# Fitting a two-helix minibinder to a cupin sheet

The site on this cupin domain-containing protein poses a problem of nonpolar fit. Its strands present aliphatic and aromatic side chains, with acidic groups nearby, so a binder has to cover a greasy surface without crowding it or stranding a charge away from water. All structures and binding outcomes here are computed predictions, and none comes from an assay.

Target sequence: MIIRDLAECPVTDARDGTHLCELLHPSHFSGGVGVRFSLAHAYLEPGEVSYSHRLTGSHEVYYILSGTGVMHIGGETEPVCAGQAVYIPVGAVQYIENTGVERLIFLAIVDPMWVADGDERVG

Starting binder: GSSSSSSSEKSSESRRRLIELLERVIKALEKMLKEAEDKGDEEAREWLASLIASLKEFKEELEEAS

The starting design has 66 residues. On its first helix, L21, V25, A28, L29 and M32 lie across the target's strands, while S14 and R17 make polar contacts with target D5. On the second, W47 and L51 sit near target D111, and S54, L55 and F58 gather around target F37. Each variant is built on and compared with the reference, the best design so far.

## 1. W47F

In silico, the W47F variant's affinity improves over the starting design. The binder's tryptophan rests against target H59, V61, Y87 and D111, and hydrogen-bonds to D111. Phenylalanine keeps those neighbors but gives up the hydrogen bond, which suggests that the fit of the smaller ring is worth more than the polar contact. This variant becomes the reference.

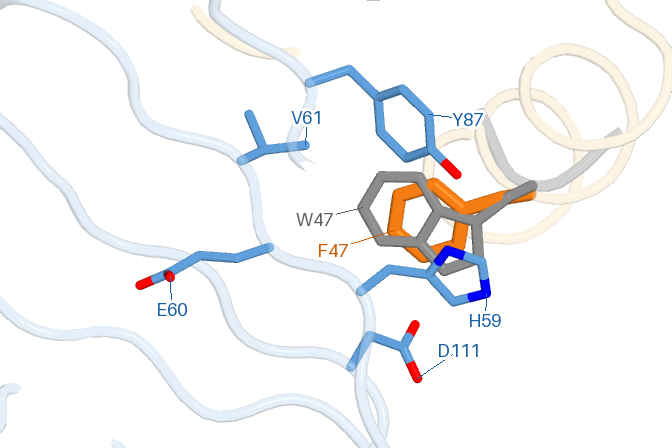
W47F among target H59, V61, Y87 and D111, with the old side chain gray, the new one orange and target residues blue. These views use one predicted model apiece and draw its polar contacts as dashes; the description keeps to bonds found in a majority of the models.

## 2. K10R

With K10R in place, the binder is predicted to hold the target as before. Lysine at this first-helix position has no stable partner, and arginine, which keeps the positive charge, only grazes target E8. The reference keeps K10.

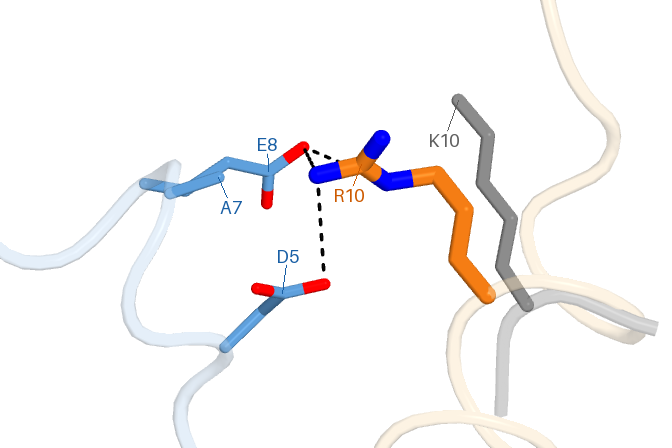
K10R near target D5, A7 and E8.

## 3. S54R

Against the target, the S54R variant is predicted to perform far worse than the reference. The binder's small serine lies against target F37, whereas the arginine variant cannot be placed reliably. Lack of room beside the ring is a plausible cause, though an uncertain structure cannot establish it. S54 stays.

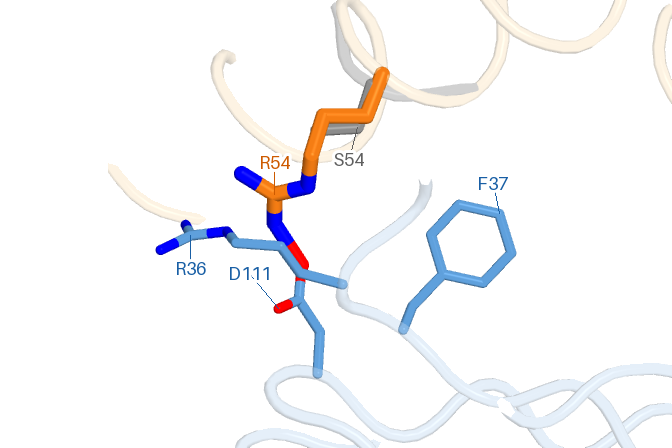
S54R with target R36, F37 and D111.

## 4. G1N

The G1N variant's computed affinity is on par with the reference. Neither residue engages the target from the binder's N-terminal loop. Elsewhere, binder L62 loses its contact with target I3 at no evident cost. The substitution is not kept.

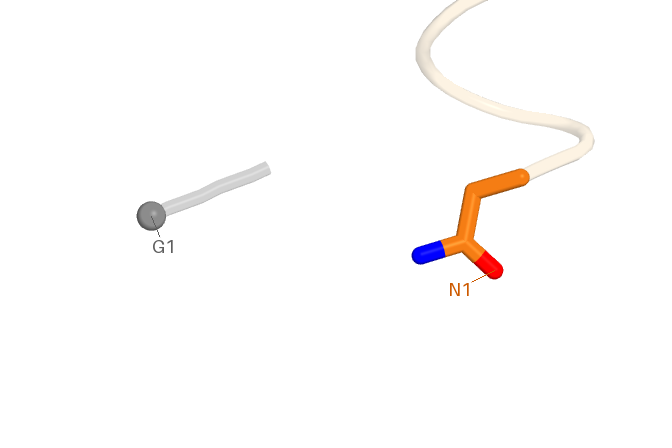
G1N, with the old binder overlaid on the new pose and no target residue close enough to draw.

## 5. G1N+S54R

With G1N+S54R, the modelled binder holds the target far more loosely. N1 remains unengaged, while R54 trades serine's contact with target F37 for a salt bridge to target D111. Since G1N alone is neutral and S54R alone is damaging, arginine is the likely cause, despite its new charge pair. Both are dropped.

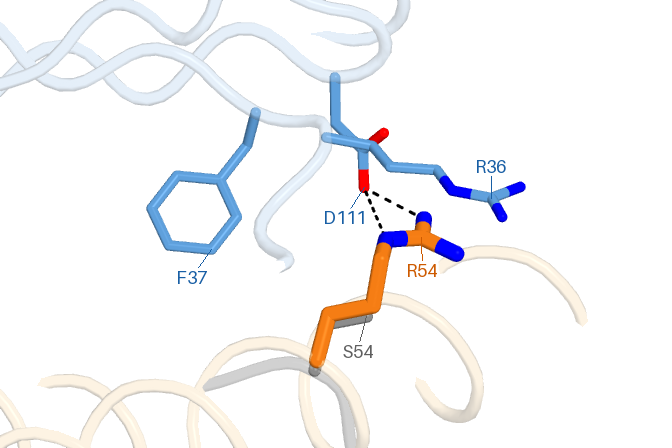
The S54R substitution of this pair, beside target R36, F37 and D111.

## 6. S54L

The S54L variant performs far worse than the reference in the prediction. Leucine might seem a natural replacement for serine against target F37, but this variant yields no trustworthy pose and is discarded. A nonpolar and a charged replacement now both fare badly, pointing to size as the shared problem.

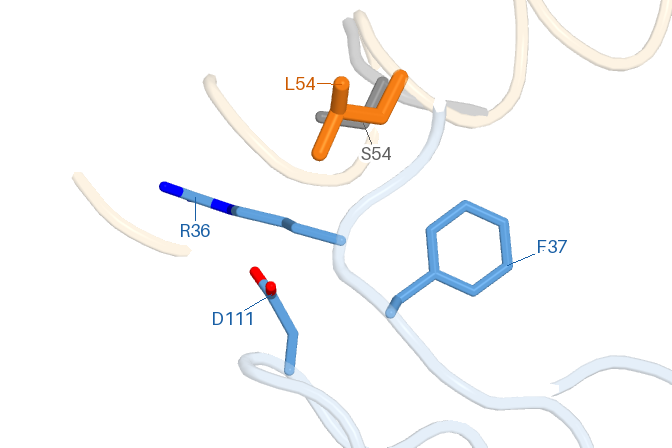
S54L with target R36, F37 and D111.

## 7. S54R+A65M

In silico, the affinity of S54R+A65M declines steeply relative to the reference. Binder R54 again exchanges target F37 for a salt bridge with D111, and here it also approaches the like charge of target R36. Near the binder's C terminus, M65 settles against target M1, which alanine only brushed, and binder E61 gains contact with target V33. The extra packing apparently cannot offset the arginine, and neither substitution is retained.

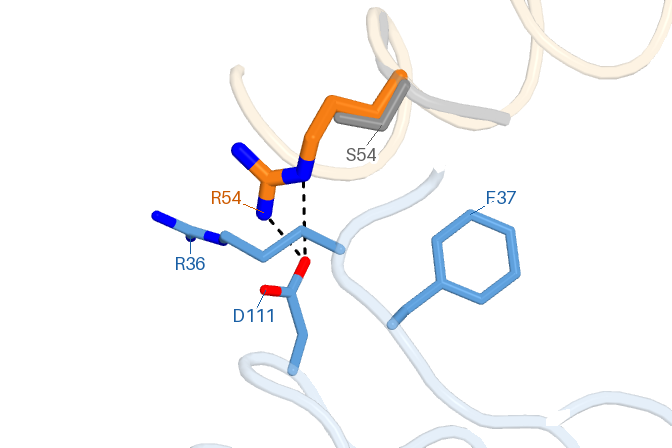
The S54R substitution of this variant, near target R36, F37 and D111.

## 8. K10R+E13R

Once K10R+E13R is introduced, the binder is expected to bind as before. The first helix becomes more positive, but neither position has a lasting target contact before or after, so the added charge finds no partner. The reference is unchanged.

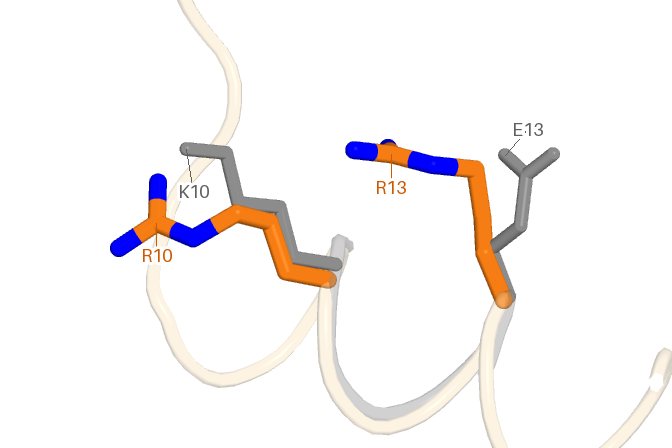
K10R+E13R, with no target residue near enough to draw.

## 9. L62V

Against the target, L62V is predicted to perform on par with the reference. Leucine, late in the second helix, reaches target M1 and I3, while the shorter valine reaches only M1. As in variant 4, this contact with I3 appears dispensable. L62 stays.

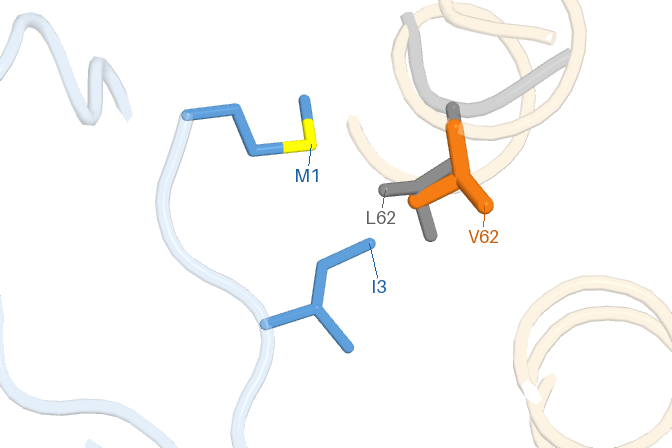
L62V beside target M1 and I3.

## 10. K10R+S14A

The computed affinity of K10R+S14A is about level with the reference. Binder position 10, previously free, forms a salt bridge with target E8. Alanine at 14 loses serine's hydrogen bond to target D5 but still lies against it. The changes could cancel or each matter little, and neither is carried forward.

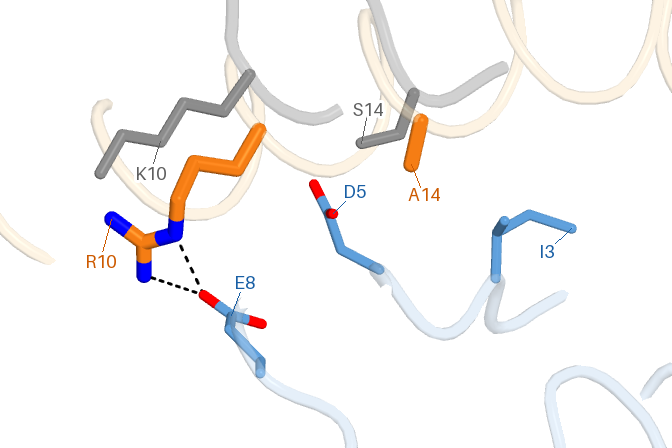
K10R+S14A with target I3, D5 and E8.

## 11. A44F+L55F

With A44F+L55F, predicted binding is far looser. Binder F44 touches target Y87, as alanine did, and F55 adds target I109 to leucine's contact with F37. However, binder F58 loses target F37, and binder L62 loses target I3. The added bulk may disturb the seating of the second helix, although neither substitution is tested alone. The pair is rejected.

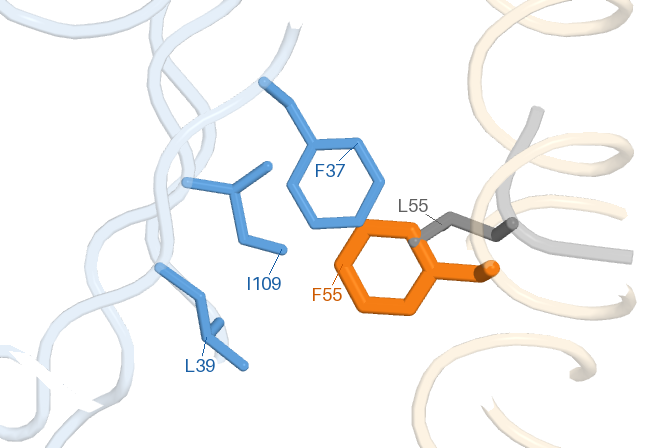
The L55F substitution among target F37, L39 and I109.

## 12. S14A+A49E

In the model, S14A+A49E performs much like the reference. Binder A14 again rests on target D5 without the hydrogen bond, and position 49 on the second helix has no regular partner as either residue. The serine hydroxyl therefore seems to contribute little. Neither substitution is kept.

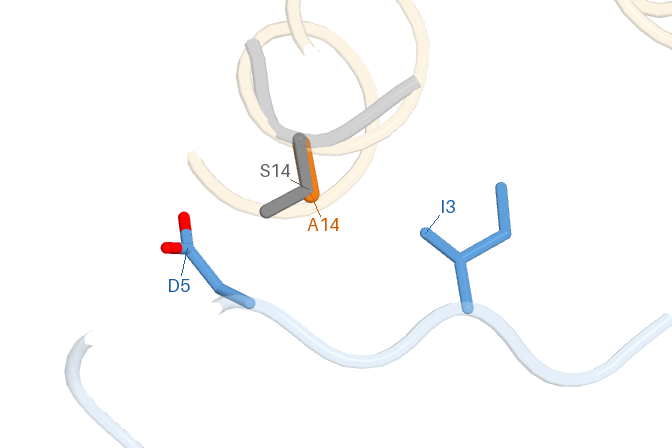
The S14A substitution near target I3 and D5.

## 13. E61D

In silico, the E61D variant's affinity is on par with the reference. The binder's glutamate only skims target M1 and G34, and the shorter aspartate gives up even that. Such marginal contacts seem to cost little when lost. The reference stands.

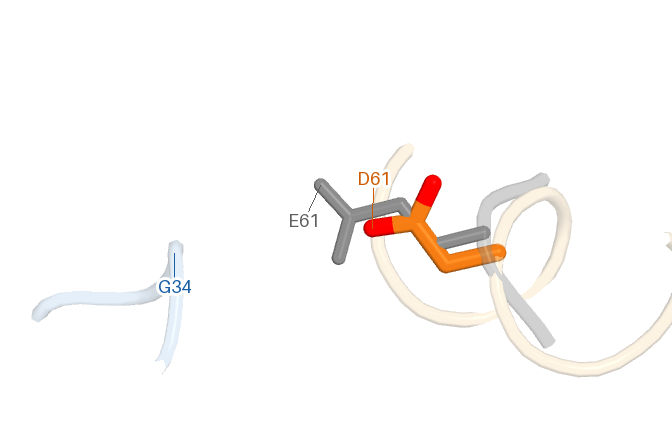
E61D near target G34.

## 14. A49E

With A49E alone, the binder is predicted to bind as before. Neither alanine nor glutamate makes a persistent target contact, consistent with variant 12 and with a position outside the interface. A49 is retained.

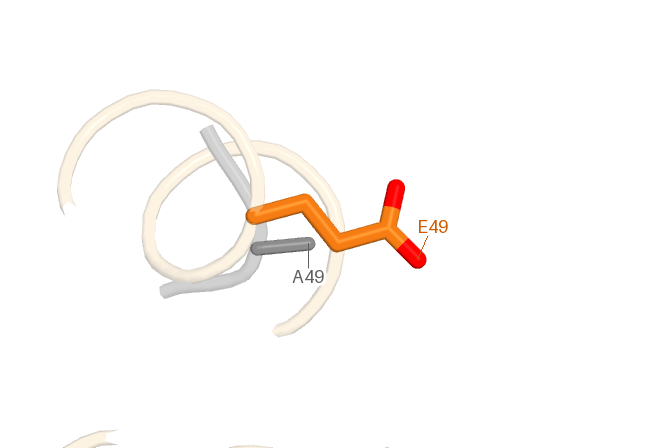
A49E, with no target residue within drawing range.

## 15. E13R+L18M

Against the target, E13R+L18M is predicted to perform better than the reference. Binder position 13 remains unengaged, but M18 packs against target L39, which leucine scarcely reached. Binder F58 also gains target M1, while binder R15 loses target I3. Methionine's longer, flexible chain offers a plausible explanation, especially as E13R shows no benefit in variant 8, but no variant isolates L18M. Both substitutions join W47F in the new reference.

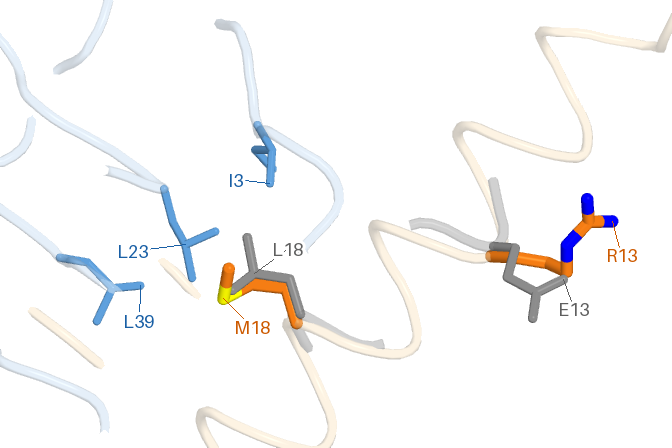
E13R+L18M with target I3, L23 and L39.

## 16. E61M

The E61M variant's computed affinity improves over the reference. The binder's glutamate made only glancing contact with target M1, whereas methionine lies against V33 in a target loop. Binder F58 also shifts from target M1 to I3. A nonpolar chain probably suits this valine better than either acidic residue does. E61M enters the reference.

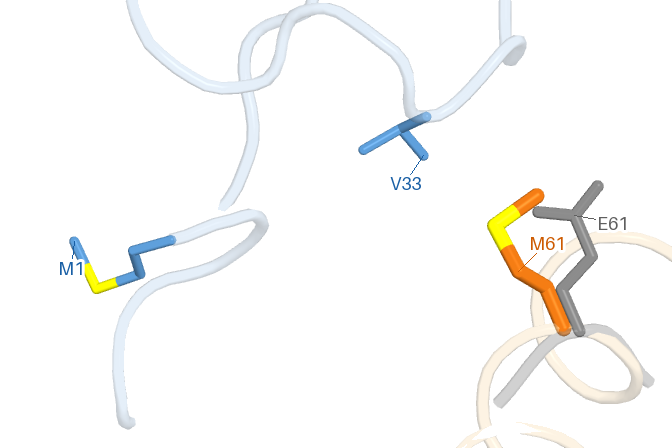
E61M beside target M1 and V33.

## 17. E57D

Once E57D is made, the binder is expected to hold the target as before. The substitution shortens an acidic side chain on the second helix that has no consistent target partner in either form. E57 stays.

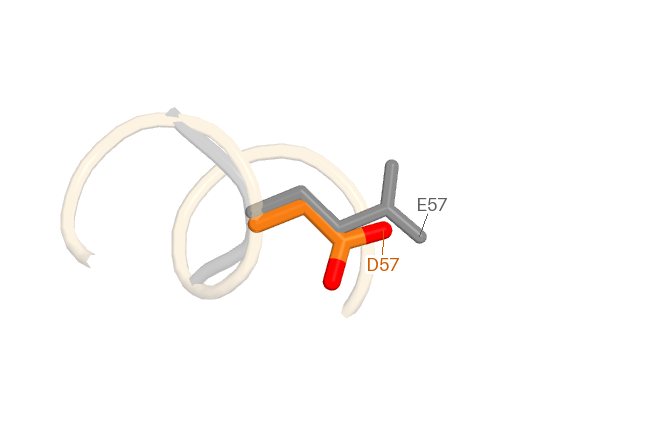
E57D, with no target residue close enough to show.

## 18. K10R

On the updated reference, K10R leaves predicted performance about the same. Binder K10 now forms a salt bridge with target E8, while arginine only brushes target D5 and E8. Binder L62 also gains contact with target M1. Together with variant 10, this suggests that the salt bridge matters little, and K10 is kept.

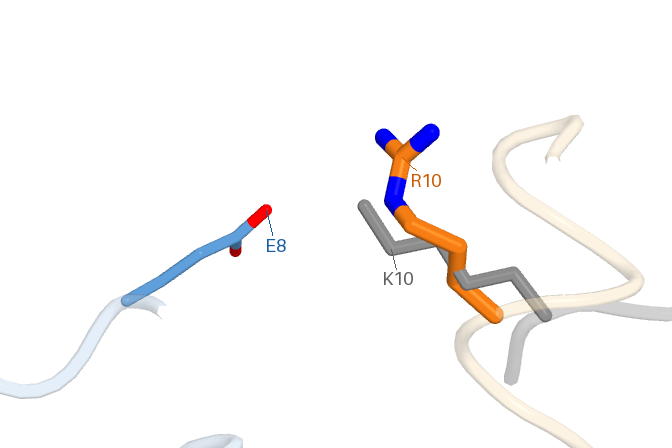
K10R near target E8.

## The resulting design

The best design is variant 16, which carries E13R+L18M+W47F+E61M. Its predicted binding is far better than that of the starting design, and its interface is modelled with confidence.

Final sequence: GSSSSSSSEKSSRSRRRMIELLERVIKALEKMLKEAEDKGDEEAREFLASLIASLKEFKEMLEEAS

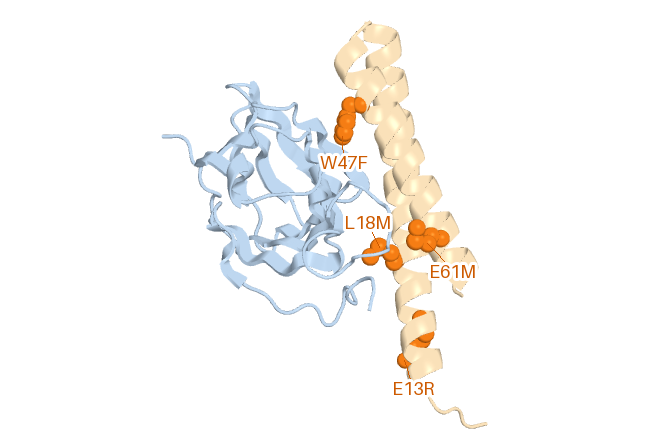
The final complex, with the target pale blue, the binder pale orange and side chains that differ from the start as orange spheres.

## What this target wants from a binder

The predictions favor a broad nonpolar face with carefully sized side chains. On the binder's first helix, L21, V25 and A28 cover target Y63, L29 meets target V61, and M32 spans target A85 to Y87. On the second, A44 meets target Y87, L51 covers target V61 and I109, and L55 and F58 flank target F37. Most of these positions are never varied, so their importance is inferred from the modelled contacts.

Among the binder positions tested, the predictions favor phenylalanine over tryptophan at 47 and methionine at 61, against target V33. Methionine at 18, against target L39, is favored in combination with R13. Binder R17 keeps its salt bridge to target D5, but changes to the polar contacts at 10 and 14, or to the unengaged positions 1, 49 and 57, make little predicted difference.

The main thing to avoid appears to be added bulk around target F37. The predictions favor leaving A44 and L55 as they are over making both aromatic, and keeping a small serine at binder position 54 over leucine or arginine, even when arginine finds a salt bridge.